# Minibinder interface with an Anaerolineae cofactor biosynthesis protein

Target, a dinitrogenase iron-molybdenum cofactor biosynthesis domain-containing protein from Anaerolineae: MKIAVSSKGAGLGAWMEPNLAKCGFLMIVDKGRDFKAIENKLDEITLAKTAIAEGVDALIAGKIDEPARNLLRQNGIQIYKAQNGSVWELIDQLSEGKLSIMD

Starting minibinder, 82 residues: NEEEEEKKRYMVRKLLSNLSARANRIKREGEKISELDFRIFIDDFEYISEIFEEHPEVREEFLKIFKKIFREFIKLYEKARQ

The two are predicted to dock like this:
């Protein structure tokens, strides 16, 4: 159970960035809250490929452009929609079934 | 409510434990604090501070530990700027 979160910062207390393409970091968080923060140095497609390579089961963001969104879904990654919250809080909300699937 | 306070207490305890472990790792390895580590400390200190404002009982429990870890972070930062 590994989750990617679009984030402005690198800590578990960092606030999410709704627009994946503009995130500062892609946070990769496992069930025990161990994590790594991967800096956004290129583009949204590269972030999606990174999430796939990290083997995440889900990704949390507010907006993802169609190419990256299609790539994530083609690789079995469930995308959840959120607009506001810390990385920690969003993972809690996902586990509690409080986040909607992004269509 | 009591459930929300317990969630915040657990969150703060875990975040502070992680930050303490991170500071100890940096000291043990003799490394200067990296830009990534600096960002992690700042993000989590800011978030914990917001929790303290909303949950005085959590602040009371963890403020002393928070200040100790913050001072260790400052020492690591000052060492990196030498």
């Amino acid at each position: 159970m590994k989750i990617a979160v679009s984030s402005k910062g690198a800590g578990l207390g960092a606030w999410m960035e709704p627009n994946l393409a503009k995130c500062g970091f892609l946070m990769i968080v496992d069930k025990g809250r161990d994590f790594k923060a991967i800096e956004n140095k290129l583009d949204e497609i590269t972030l999606a490929k990174t999430a796939i390579a990290e083997g995440v089961d889900a990704l949390i963001a507010g907006k993802i452009d169609e190419p990256a969104r299609n790539l994530l879904r083609q690789n079995g990654i469930q995308i959840y929609k959120a607009q506001n919250g810390s990385v920690w809080e969003l993972i809690d909300q996902l586990s509690e079934g409080k986040l909607s699937i992004m269509d | 409510n009591e459930e929300e306070e317990e969630k915040k207490r657990y969150m703060v305890r875990k975040l502070l434990s992680n930050l303490s472990a991170r500071a100890n790792r940096i000291k043990r390895e003799g490394e200067k604090i990296s830009e990534l580590d600096f960002r992690i400390f700042i993000d989590d200190f800011e978030y914990i501070s917001e929790i303290f404002e909303e949950h005085p009982e959590v602040r009371e429990e963890f403020l002393k530990i928070f200040k100790k870890i913050f001072r260790e972070f400052i020492k690591l930062y000052e060492k990196a700027r030498q």

Binder helix 1 covered target W88 and formed salt bridges with target E89 and E96. Helix 2 lay along the target's glycine-rich loop, G9 to W15. All structures and changes in binding here came from computation, not experiment.

Each candidate was built on the best design so far, called the reference. Residues belong to the binder unless marked as the target's.

## The W88 patch and glycine-rich loop of the target

The first candidate, K7R+Y10Q+L15D+R22Q, altered K7, which paired with target E96, Y10 and L15, which lay against target W88, and R22, which grazed target F35. With these substitutions, binding was expected to fall far below the reference. No reliable pose emerged. Placing a charge beside the target's indole ring was a plausible cause, though not an isolated one.

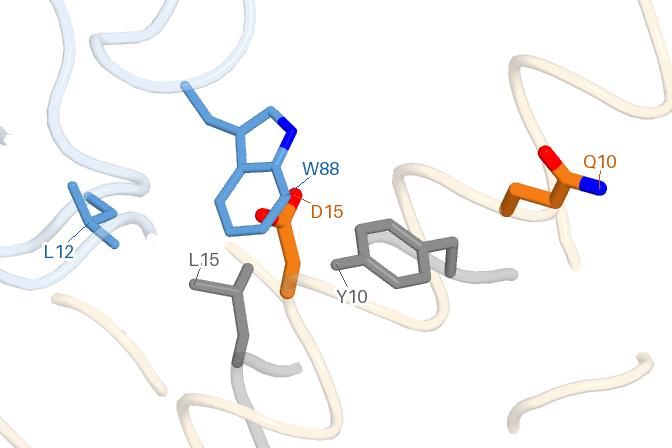
L15D and Y10Q overlaid on the reference pose near target L12 and W88, with old side chains gray, new ones orange and target residues blue. In every panel, a dashed line is a polar contact in that particular model; the text counts only contacts that most of the models share.

In K14E+L15W+L36K+D43P, the original K14 and L15 had touched target W88, L36 had skirted the site, and D43 had hydrogen-bonded to the backbone of target A10 and G11. Following these changes, the modelled complex showed severely impaired binding, and its geometry was uncertain. Proline probably both removed those bonds and distorted helix 2.

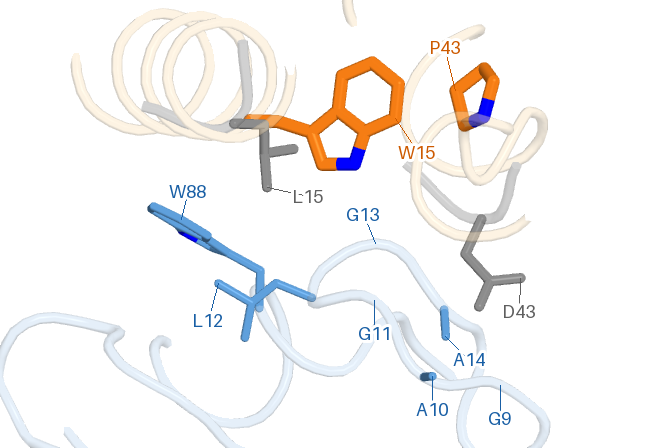
D43P and L15W overlaid on the reference pose, with target G9 to A14 and W88.

L15M+Y47M changed L15, beside target W88, and Y47, which rested on target G13 and W15 and hydrogen-bonded to target S86 and E89. The prediction in short: likely worse binding. M15 still met target W88, but M47 reached only target G13 and W15, suggesting that methionine covered this surface less well than a ring.

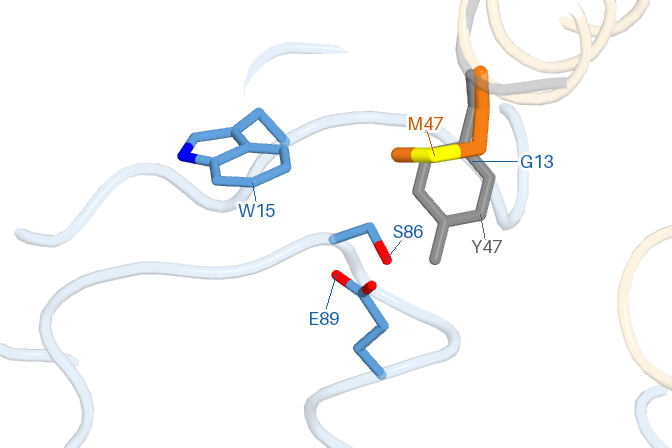
Y47M with target G13, W15, S86 and E89.

D43T+D44N replaced both aspartates that bonded to the backbone of target A10 to G13. Once they were exchanged, binding was expected to decrease sharply, and the binder could not be placed reliably. Exposed backbone NH groups suit carboxylates, which these neutral side chains probably could not mimic.

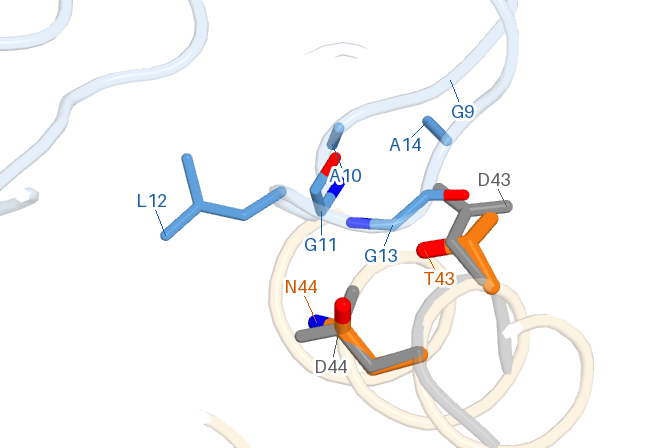
D43T and D44N overlaid on the reference pose along target G9 to A14.

## The rim near target F25

E2R+L36T changed E2, which had no lasting target contact, and L36, which brushed target A10, F25 and A37. Following this pair, the complex showed improved predicted binding, and the candidate became the reference. R2 made no steady contact either and T36 remained marginal, so the contacts did not explain the gain.

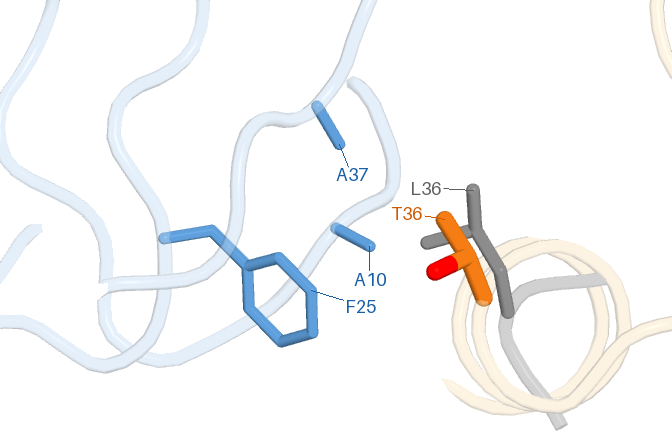
L36T with target A10, F25 and A37.

## The salt bridges and the middle of helix 2

K7E+K8E+I40V+D43K reversed the charges of the lysines paired with target E96 and E89 and of loop-bound D43, and shortened I40, which sat against target A10, G11 and F35. In brief, much worse binding was predicted. There was no dependable pose, plausibly because acids now faced acids and lysine could not accept the loop's hydrogen bonds.

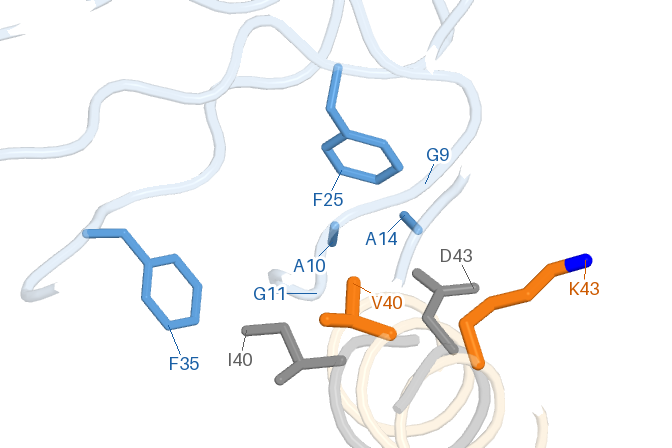
D43K and I40V overlaid on the reference pose near target G9, A10, G11 and F35.

K8R+L15A+I40V+D44S altered the partner of target E89 and trimmed side chains contacting target W88, F35 and the L12–G13 backbone. For this variant, binding was expected to drop far below the reference. No trustworthy pose was found. The smaller residues may have left gaps, with serine too short to replace D44.

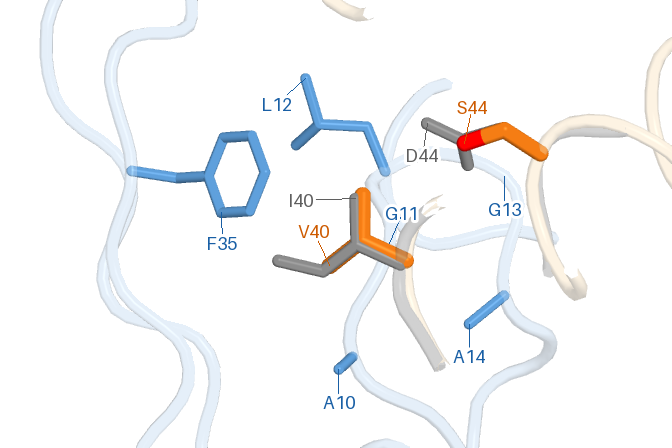
I40V and D44S overlaid on the reference pose, with target A10 to A14 and F35.

L15F+I40M exchanged hydrophobic residues facing target W88 and target A10, G11 and F35, respectively. Afterwards, the modelled complex showed greatly impaired binding. F15 additionally reached target L12 and G13, and M40 kept its neighbours, but the K8 salt bridge and the D43 bond to target G11 disappeared. The new shapes may have nudged the binder out of register.

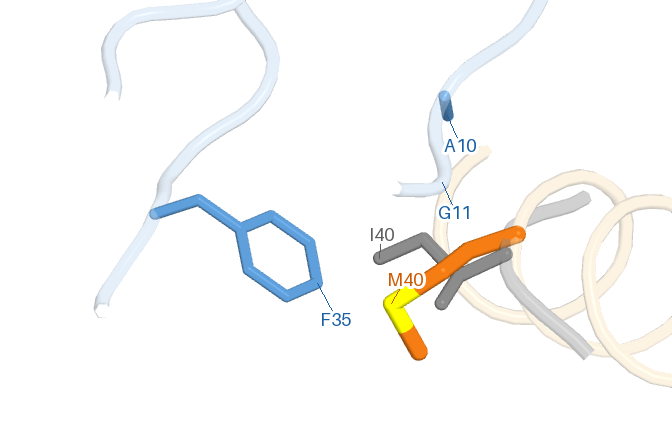
I40M with target A10, G11 and F35.

## The target loop and its flanks

Before N18Q+R39Q+Y47F+E72R, N18 grazed target L12, R39 bonded to the backbone of target K8, Y47 bonded to target S86 and E89, and E72 lay outside the interface. The short version was a prediction of better binding, and all four substitutions were carried forward. Q18 gained a hydrogen bond to the backbone of target R33, perhaps through its extra length. Q39 touched target A10, and F47 covered target G13, S86 and E89. Their old hydrogen bonds therefore seemed dispensable, although no single substitution could be credited.

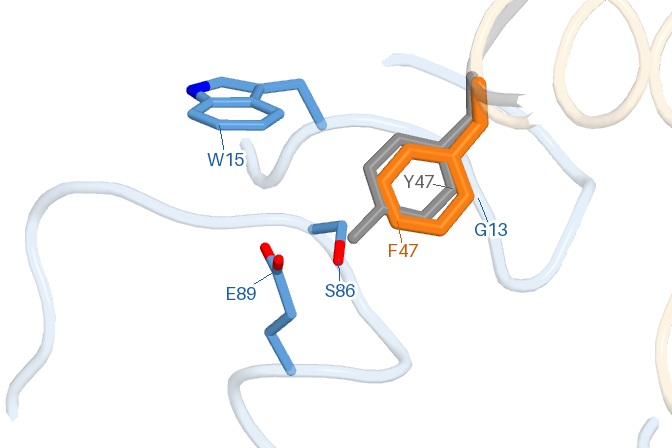
Y47F with target G13, W15, S86 and E89.

K8E+L15F+I40V+F47L changed K8 and F47, both contacting target E89, along with L15 on target L12 and W88 and I40 on the loop. Taken together, these were expected to weaken binding greatly. E8 lost the salt bridge and L47 retained only target G13, losses that the wider reach of F15 apparently could not offset.

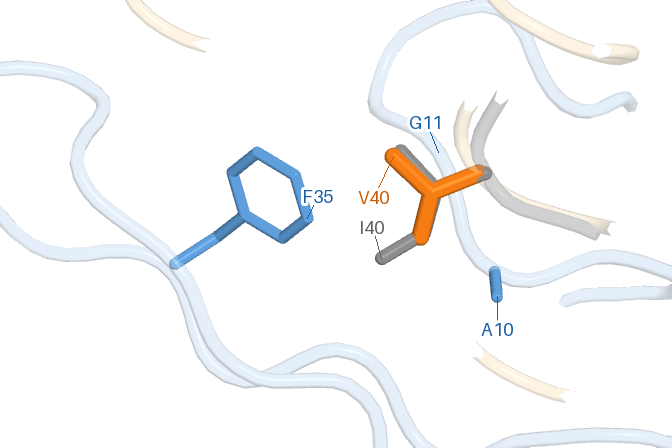
I40V with target A10, G11 and F35.

K7L+Q18E+R22K+D44E involved the bridge to target E96, the bond to target R33, a glancing contact with target F35 and the bonds to target L12 and G13. Following these substitutions, computed binding was badly impaired, with no reliable pose. Glutamate may have been too long at position 44, though losing K7 or acidifying position 18 could also have mattered.

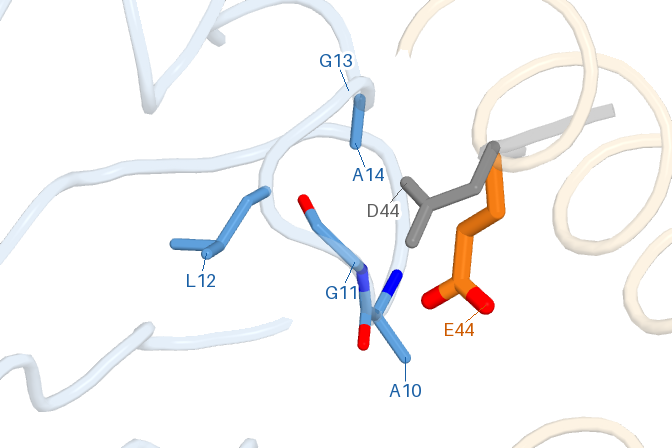
D44E with target A10 to A14.

Y10F+D43Q altered the ring against target W88 and the aspartate bonded to target A10 and G11. The forecast: likely far worse binding. F10 kept its contact, whereas Q43 lost both backbone partners and touched only target A14, pointing to position 43 as the likelier cause.

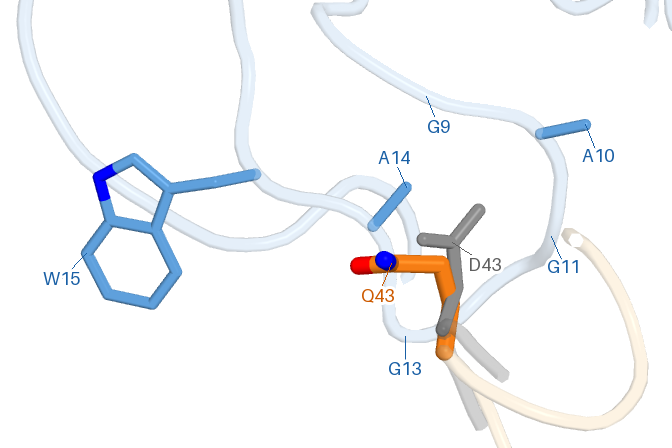
D43Q with target G9, A10, G11 and A14.

## The target strands and neighbouring surface

K27V+T36V+Q39E+F70L changed T36, by then resting on target F25, Q39 on target A10, and two residues outside the interface. With all four in place, binding was expected to decrease. V36 only skimmed the target, and E39 shifted from target A10 to F25. Looser rim packing or effects on the binder's own fold were both possible.

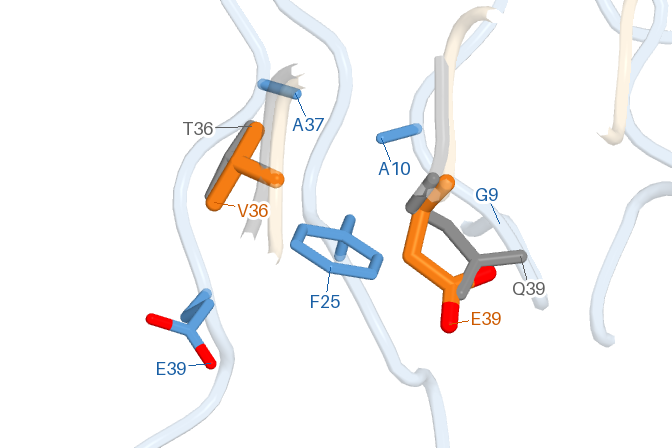
T36V and Q39E with target A10, F25 and A37.

Q18E+T36W replaced the glutamine bonded to target R33 and the threonine against target F25. The resulting complex showed strongly impaired predicted binding and no clear pose. Tryptophan may have crowded the rim, while glutamate lacked glutamine's hydrogen-bond donor.

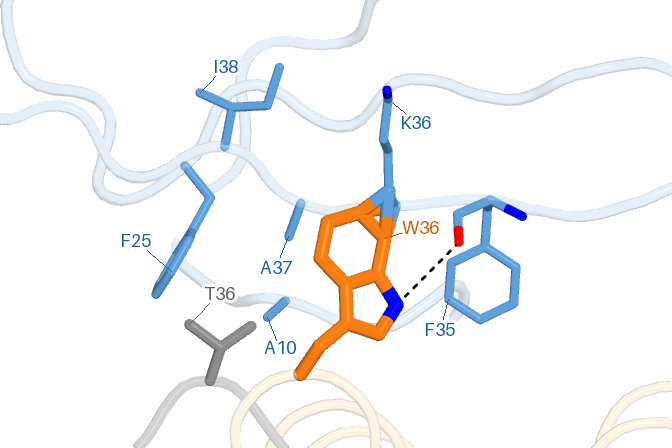
T36W with target A10, F25 and F35 to I38.

K8R+Y10H+Q18H+I40W varied the residues contacting target E89, W88, R33 and F35, respectively. In short, the model suggested worse binding. All four kept their partners, and H18 added target D34 and F35, so the contacts left the decline unexplained.

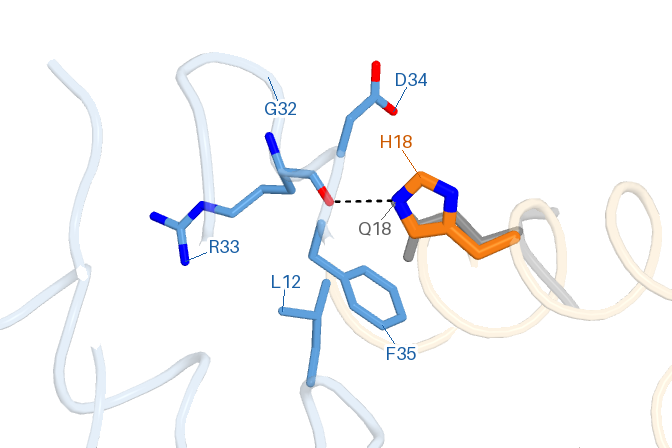
Q18H with target L12 and G32 to F35.

M11I+K14R changed two residues lying on target W88, with K14 by then also bonded to the backbone of target G32. Once both were substituted, binding was expected to increase, and this candidate became the reference. I11 and R14 kept those contacts, while Y10 no longer touched target W88. A more rigid isoleucine or a flat guanidinium might have fitted the indole better, but neither was tried alone.

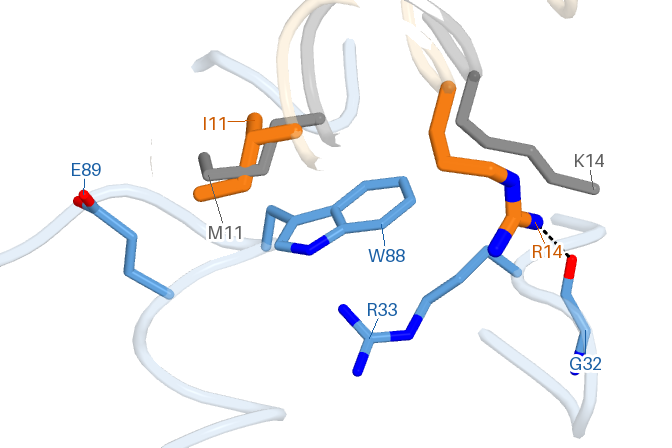
K14R and M11I with target G32, R33, W88 and E89.

## The whole interface

The best design carried E2R+M11I+K14R+N18Q+L36T+R39Q+Y47F+E72R and was predicted to bind far better than the start.

Final sequence: NREEEEKKRYIVRRLLSQLSARANRIKREGEKISETDFQIFIDDFEFISEIFEEHPEVREEFLKIFKKIFRRFIKLYEKARQ

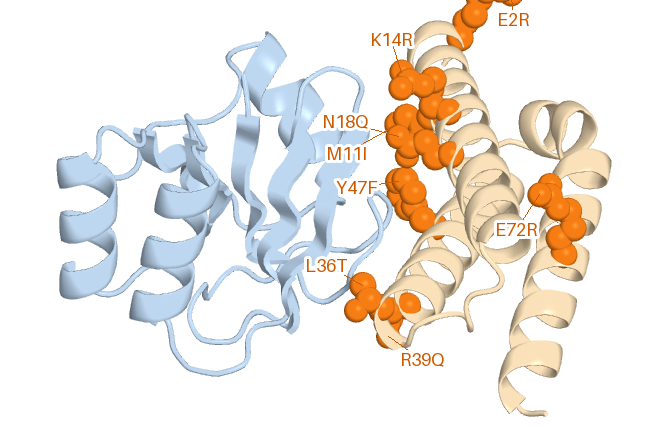
The final complex, with the target pale blue, the binder pale orange and side chains that differ from the start as orange spheres.

The predictions favored aspartates at 43 and 44 to grip the target's loop backbone, flanked by isoleucine at 40 and an aromatic ring at 47. On helix 1, they favored I11, R14 and L15 around target W88, positive charges at 7 and 8 opposite target E96 and E89, and hydrogen bonds from R14 and Q18 to the backbone of target G32 and R33. Neutral polar residues suited rim positions 36 and 39.

Every candidate that replaced either aspartate was predicted to bind far worse. The predictions also argued against acids at 7, 8, 15 or 18, bulk at 36, and replacing L15 or I40, although each of these lessons came from substitutions made in combination.